# Fitting an antibody to cytosine deaminase

Let's begin with an arginine. It sits in a loop of our target, cytosine deaminase from Alistipes, and offers an antibody Fv both a positive charge and a long side chain to lean against. All the structures and binding effects we discuss are predicted by computation, not measured in a laboratory.

Here is the target: MSVSSPMNSSAQPCRRIASNRLWTPRGIVRDPLVEVAEGGRILSVRSCGEPDRLPATEFYAGLLVPGFPSDCRAVFERLRAASASLSEQLPGLVRSDGVLVVISGLDYDTLRLTAQSRIRRL

And here is the starting binder: VH: QVQLVQSGAEVKKPGSSVKVSCKASGGSLINHELSWVRQAPGQGLEYLGWIIIGSGKTKYNEKFKGRVTITADKSTSTAYMELSSLRSEDTAVYYCARLPDLIEDPYDDFDYWGQGTMVTVSS VL: DVVMTQSPLSLPVTLGQPASISCRSSQSLDAYGFVGLLYWFQQRPGQSPRRLIYKVSNRDSGVPDRFSGSGSGTDFTLKISRVEAEDVGVYYCMQALEFPDTFGQGTKLEIK

Co-folded model of the target and the binder:
């Protein structure tokens, strides 16, 4: 039950999410555990290798990307068709009003998309 | 309980190098970014770069790349910052510090600053 | 680099009166899906800096409740509700969103 979320600001975490990687403007975080506000904004980041031992934690295999464009499927399809490197593309794509997504089916060392890569809005 | 203890003040001539040490004690900072920041007399704070003592990984402010070298000795939990080709404008107090970063440690959430090392460059 | 601009640079205040320090960033600090990577430090005369406020508005342990931080986007404020003698020093804002970390020029608070 959200309490007037626009008026009550960013102090209200609603999800705890773990994954394999997290993209940030300062680098890739391995084994991220993030607390997320409404709208997909990241409130805190930790590195945790055993997320299964934490209650109320969702796990999604892949690369977490905060701030992805909200028309995320259309944007992702263009990137996938071009076999784009996410490390090159994401700094110019992510936005403060974007959404949290997880992208799977990619090599974590190159971050290059293939025909098998998939996106899921969280 | 965690302390960052730096080496003593230095007076150097232009064109020489200085190496400042920073020992982390009272806890383990070996997996955190340990940053170097300087402050010229009467001036603000200027960021130089960081090292993770445990891995030896570094990152440098591009402004100082080529003149600053940051290293570590894991066995003594000590980081070092060396600045070469010294000029009078390098006169400053040099600090090592644990500054805020994106990755939070839920059990250790405080910043820590060394006491500072005055480096004076004069002919 | 993200440029941090503070005003005023010099802030004489009468004991017991409020003080307010502004910090503006050259780009939004709410970018990339993160919020609040803005910090305030206090440097008392002859001492190393210490963090007062983390993530815009959260006081560190041991920081008196007369200190408060606010703001978002590019505009941030540190307020001291009633200035005390021990508040003399220089105050810096810092952003940690993009490397390298960058500081404002500092605001020197003095008792007049």
């Amino acid at each position: 039950m959200s309490v007037s979320s626009p008026m009550n600001s960013s102090a209200q975490p609603c999800r705890r999410i773990a994954s394999n990687r997290l993209w940030t403007p300062r680098g890739i975080v391995r084994d991220p555990l993030v607390e997320v506000a409404e709208g997909g904004r990241i409130l805190s980041v930790r590195s945790c290798g055993e997320p299964d031992r934490l209650p109320a934690t969702e796990f999604y295999a892949g690369l977490l990307v905060p701030g992805f464009p909200s028309d995320c499927r259309a944007v992702f399809e263009r990137l996938r068709a071009a076999s784009a490197s996410l490390s090159e593309q994401l700094p110019g794509l992510v936005r403060s009003d974007g959404v949290l997504v997880v992208i799977s089916g990619l090599d974590y060392d190159t971050l290059r998309l293939t025909a098998q890569s998939r996106i899921r809005r969280l | 309980q965690v302390q960052l203890v730096q080496s003593g003040a230095e007076v150097k001539k232009p064109g020489s190098s200085v190496k400042v040490s920073c020992k982390a004690s009272g806890g383990s900072l070996i997996n955190h970014e340990l940053s170097w920041v300087r402050q010229a007399p009467g001036q603000g704070l200027e960021y130089l770069g960081w090292i993770i003592i445990g891995s030896g990984k570094t990152k440098y402010n591009e402004k100082f790349k080529g003149r600053v070298t940051i290293t570590a000795d894991k066995s003594t939990s000590t980081a070092y910052m060396e600045l070469s080709s010294l000029r009078s404008e390098d006169t400053a107090v040099y600090y090592c510090a644990r500054l805020p970063d994106l990755i939070e440690d839920p059990y250790d959430d405080f910043d820590y600053w060394g006491q500072g090392t005055m480096v004076t460059v004069s002919s | 680099d993200v440029v941090m601009t503070q005003s005023p640079l010099s802030l004489p205040v009468t004991l017991g009166q409020p003080a307010s320090i502004s910090c503006r960033s050259s780009q939004s600090l709410d970018a990339y899906g993160f919020v609040g990577l803005l910090y305030w430090f206090q440097q008392r005369p002859g001492q190393s800096p210490r963090r007062l406020i983390y993530k815009v508005s959260n006081r560190d342990s041991g920081v008196p409740d007369r200190f408060s931080g606010s703001g978002s986007g590019t505009d941030f404020t540190l307020k001291i509700s009633r200035v005390e003698a021990e508040d003399v020093g220089v105050y810096y804002c810092m952003q940690a969103l993009e490397f390298p970390d960058t500081f404002g020029q500092g605001t020197k608070l003095e008792i007049k």

HC and LC mark the binder's heavy and light chains, each numbered sequentially. Our arginine, target Arg26, starts out in a salt bridge with LC Asp101. Along a target strand, LC Gly33 and HC Glu104 make backbone hydrogen bonds with Ile42 and Val45, respectively. Each round modifies the best design so far, the incumbent.

## Round 1: HC Lys57 and LC Ala96

We start with glutamate in place of HC Lys57, which has no lasting target contact, and isoleucine in place of LC Ala96, whose backbone hydrogen-bonds to target Arg26. With these substitutions, the complex is predicted to form far more readily, and both are carried forward.

LC Ile96 keeps that bond, while HC Glu57 stays off the target. HC Leu102 now reaches target Val45, and LC Phe99 meets target Arg26. Isoleucine may brace its loop, CDR-L3, but this round cannot divide the credit.

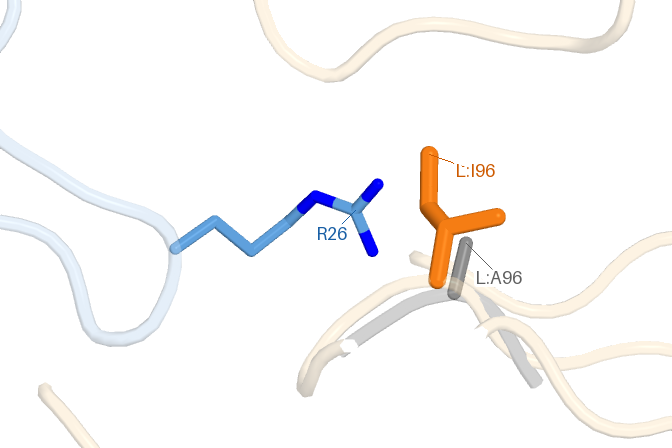
Isoleucine (orange) in place of LC Ala96 (gray), with target Arg26 (blue). The close-ups each come from a single predicted structure, whose polar contacts are dashed; the description keeps to bonds found in a majority of the models.

## Round 2: HC Leu102

Now consider glutamine in place of HC Leu102, a CDR-H3 residue resting against target Thr24 and Val45. Once it is introduced, the antibody becomes a far weaker predicted binder, so the incumbent stays.

No reliable bound arrangement emerges. A polar amide is probably a poor replacement for leucine's hydrocarbon surface here.

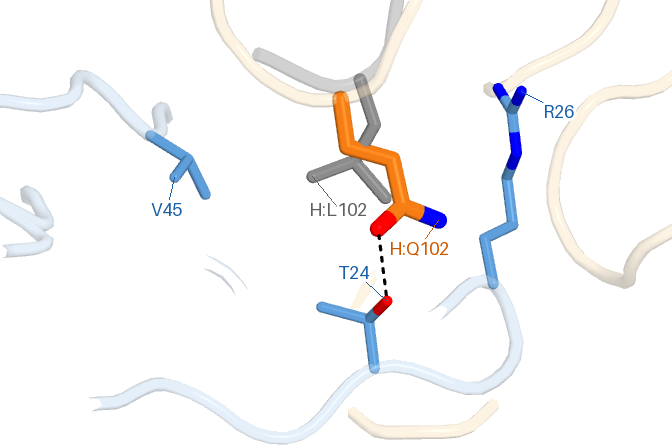
Glutamine in place of HC Leu102, with target Thr24, Arg26 and Val45.

## Round 3: HC Leu102 and LC Leu97

Next come proline in place of HC Leu102, against target Thr24 and Val45, and glutamate in place of LC Leu97, which grazes target Pro25 and Arg26. This variant is expected to bind far less avidly than the incumbent and is dropped.

Its placement on the target is uncertain. Proline could distort CDR-H3, or glutamate could resist burial; we cannot separate their effects.

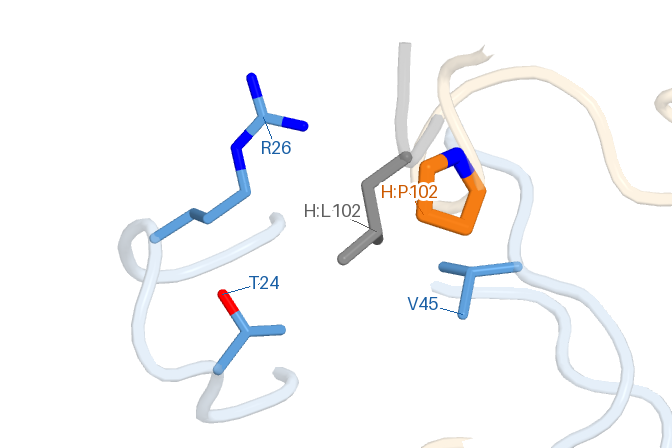
Proline in place of HC Leu102, with target Thr24, Arg26 and Val45.

## Round 4: LC Lys55

Take alanine in place of LC Lys55, whose side chain reaches from CDR-L2 to hydrogen-bond with the backbone of target Leu43. The prediction places it far below the incumbent, so lysine remains.

Alanine cannot make that bond. HC Leu102, HC Glu104 and LC Phe99 also lose packing contacts, suggesting that the lysine helps position the wider interface.

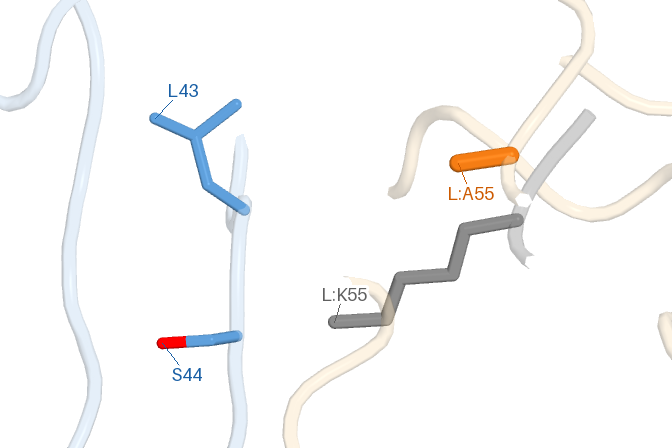
Alanine in place of LC Lys55, with target Leu43 and Ser44.

## Round 5: HC Asp109

What about asparagine in place of HC Asp109, a CDR-H3 residue without persistent target contact? Predicted affinity roughly holds, and the incumbent stands.

Asparagine doesn't engage the target either, though HC Glu104 loses touch with target Ser44. The negative charge seems dispensable.

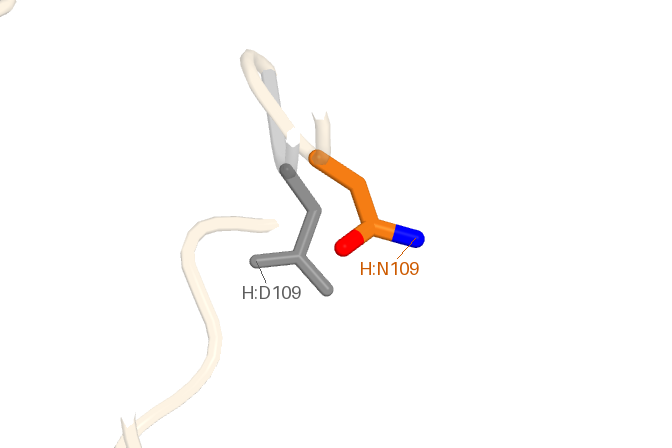
Asparagine in place of HC Asp109, with no target residue near enough to show.

## Round 6: LC Gly33

Over in CDR-L1, we have leucine in place of LC Gly33, whose backbone pairs with target Ile42. If the binder takes this substitution, its modelled complex forms about as readily. Glycine stays.

Leucine preserves the bond and nestles against target Ile42, Pro66, Val99 and Leu100. Its neighbours gain contacts with target Arg95 and Ser96, while LC Phe34 loses target Pro25. Notice that added contacts need not bring a gain; why they don't here is unclear.

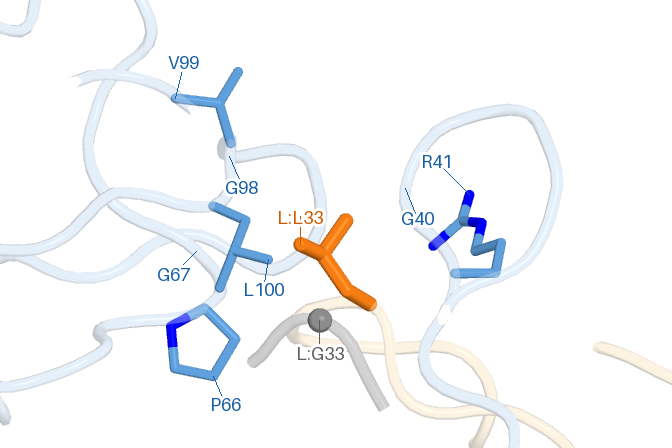
Leucine in place of LC Gly33, with target residues including Pro66, Val99 and Leu100.

## Round 7: HC Gly54

Here is serine in place of HC Gly54, in CDR-H2, which has no regular target partner. Once serine is introduced, the predicted binding is neither appreciably tighter nor weaker, and we keep the incumbent.

Serine finds no partner either, which probably explains the indifference.

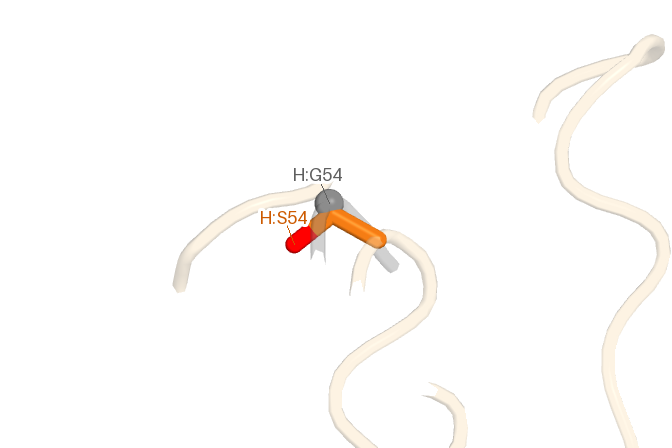
Serine in place of HC Gly54, with no target residue close enough to appear.

## Round 8: HC Ile103

Back in CDR-H3, we have methionine in place of HC Ile103, which lies against target Val29 and Arg46. The variant is expected to bind far less avidly, so isoleucine stays.

Methionine keeps those partners and adds target Ser47, and HC Glu33 gains a salt bridge to target Arg26. But HC Pro106, LC Phe34 and LC Phe99 lose their respective contacts with target Arg46, Pro25 and Arg26. Perhaps the stiffer, branched isoleucine seats the surrounding loops better.

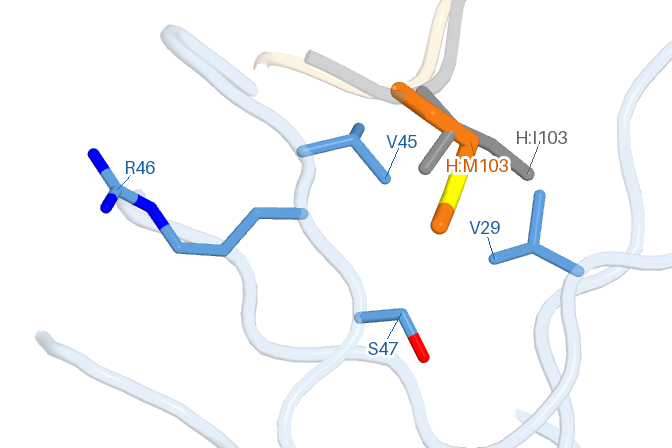
Methionine in place of HC Ile103, with target Val29, Val45, Arg46 and Ser47.

## Round 9: HC Leu102

Now take lysine in place of HC Leu102, the residue touching target Thr24 and Val45. Computation puts it far below the incumbent, and it is discarded.

There is no dependable complex to inspect. Lysine has hydrocarbon to offer, but burying its charged tip is presumably costly, especially near target Arg26.

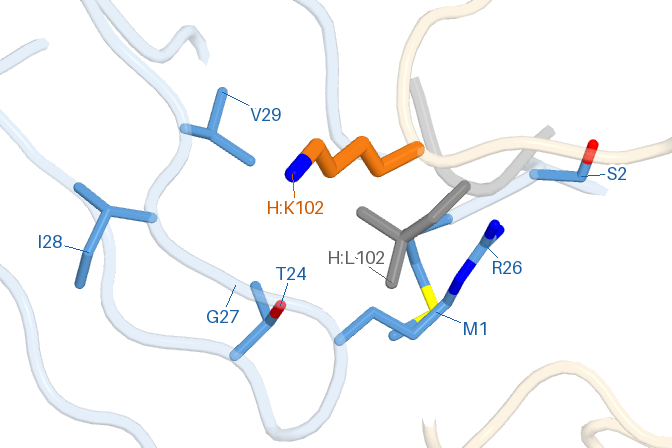
Lysine in place of HC Leu102, with target residues including Thr24, Arg26 and Val29.

## Round 10: LC Leu37

Consider phenylalanine in place of LC Leu37, a CDR-L1 residue with no sustained target contact. As a result of this substitution, predicted affinity increases, and the variant becomes the incumbent.

The ring reaches target Leu43, and LC Phe34 adds target Leu22 and Val45. Meanwhile, HC Leu102 releases target Val45, and HC Glu104 releases target Ser44. The broader hydrophobic packing by CDR-L1 apparently outweighs those losses.

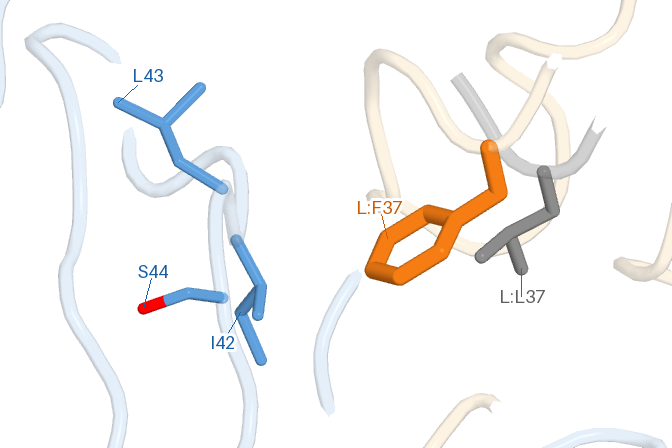
Phenylalanine in place of LC Leu37, with target Ile42, Leu43 and Ser44.

## Round 11: LC Ile96

Next is aspartate in place of LC Ile96, whose backbone bonds to target Arg26. With this substitution, the complex is predicted to form far less readily. The incumbent remains.

An acid near an arginine sounds attractive, yet the binder finds no convincing position. This spot may need nonpolar bulk more than a complementary charge.

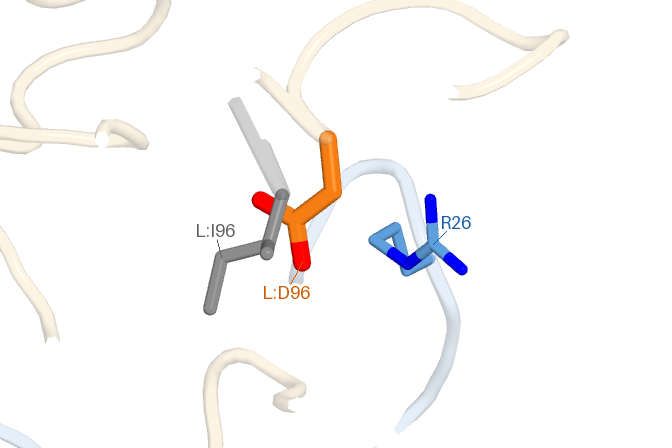
Aspartate in place of LC Ile96, with target Arg26.

## Round 12: LC Ile96

And threonine in place of LC Ile96, that same backbone partner of target Arg26? Once it is introduced, the antibody becomes a weaker predicted binder, so we keep isoleucine.

The backbone bond survives; HC Glu104 regains target Ser44, while HC Pro106 loses target Arg46. Threonine is branched like isoleucine but smaller and polar, perhaps making it a partial substitute.

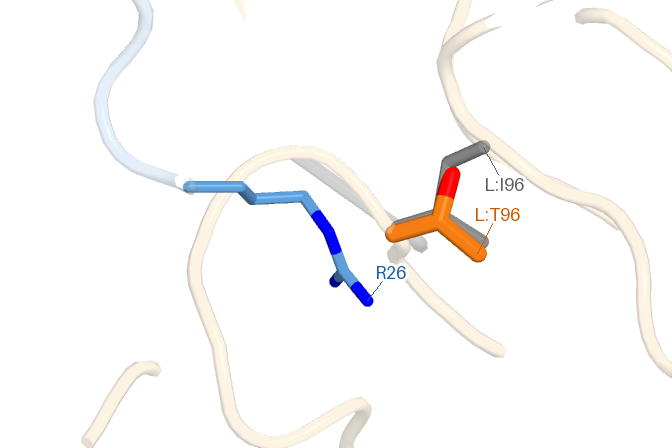
Threonine in place of LC Ile96, with target Arg26.

## Round 13: HC Leu102 and LC Tyr32

This round pairs glutamate in place of HC Leu102, now touching target Thr24, with tryptophan in place of LC Tyr32, which rests on target Trp23, Pro25 and Val94. The variant is expected to bind far less avidly and is set aside.

Its bound orientation is unresolved. Earlier replacements of this leucine cast suspicion on glutamate, but tryptophan's own effect is unknown.

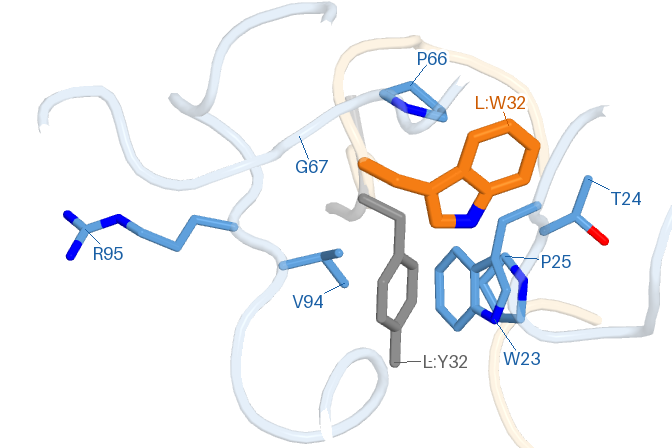
Tryptophan in place of LC Tyr32, with target residues including Trp23, Pro25 and Val94.

## Round 14: LC Asp30 and LC Ile96

Here we have glutamine in place of LC Asp30, which brushes target Arg41 and Ser96, and tyrosine in place of LC Ile96, backbone-bonded to target Arg26. The prediction places this pair far below the incumbent, and neither is kept.

Glutamine retains the light contacts. Tyrosine leans on target Arg26 but loses the backbone bond. HC Glu104 regains target Ser44, while LC Phe34 loses target Leu22, Pro25 and Val45. The tyrosine may be too bulky, although glutamine could contribute.

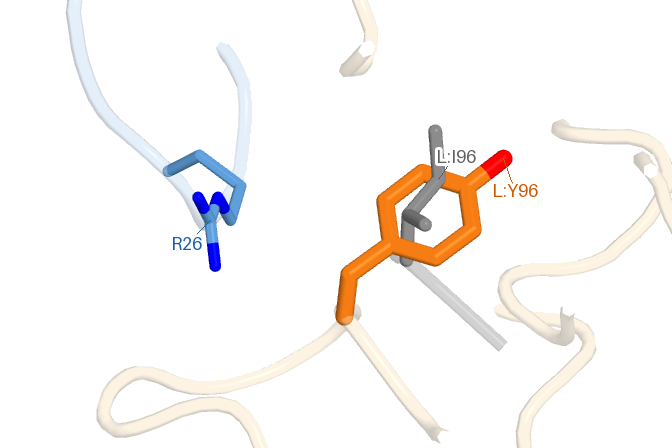
Tyrosine in place of LC Ile96, with target Arg26.

## What this target wants

The best design carries HC Glu57, LC Ile96 and LC Phe37, and is predicted to bind far better than the start.

Here is its sequence: VH: QVQLVQSGAEVKKPGSSVKVSCKASGGSLINHELSWVRQAPGQGLEYLGWIIIGSGETKYNEKFKGRVTITADKSTSTAYMELSSLRSEDTAVYYCARLPDLIEDPYDDFDYWGQGTMVTVSS VL: DVVMTQSPLSLPVTLGQPASISCRSSQSLDAYGFVGFLYWFQQRPGQSPRRLIYKVSNRDSGVPDRFSGSGSGTDFTLKISRVEAEDVGVYYCMQILEFPDTFGQGTKLEIK

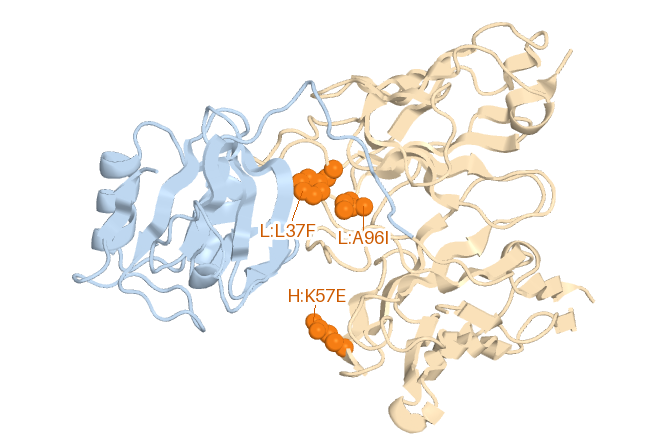
The final complex, with the target pale blue, the binder pale orange and the substituted side chains as orange spheres.

So what do the predictions favor? Around target Arg26, they favor salt bridges from HC Glu33 and LC Asp101, packing from LC Phe99, and a backbone bond from LC Ile96, where a branched, nonpolar side chain does best.

Along the target strand from Ile42 to Arg46, they favor backbone pairing, the hydrogen bond from LC Lys55, and aromatic packing from LC Phe34 and LC Phe37. In CDR-H3, they favor the branched hydrocarbons of HC Leu102 and HC Ile103.

They argue against polar or charged replacements for HC Leu102 and LC Ile96, flexible methionine in place of HC Ile103, and trimming LC Lys55 to alanine. Whenever a substitution adds a contact, ask what the rest of the interface gives up.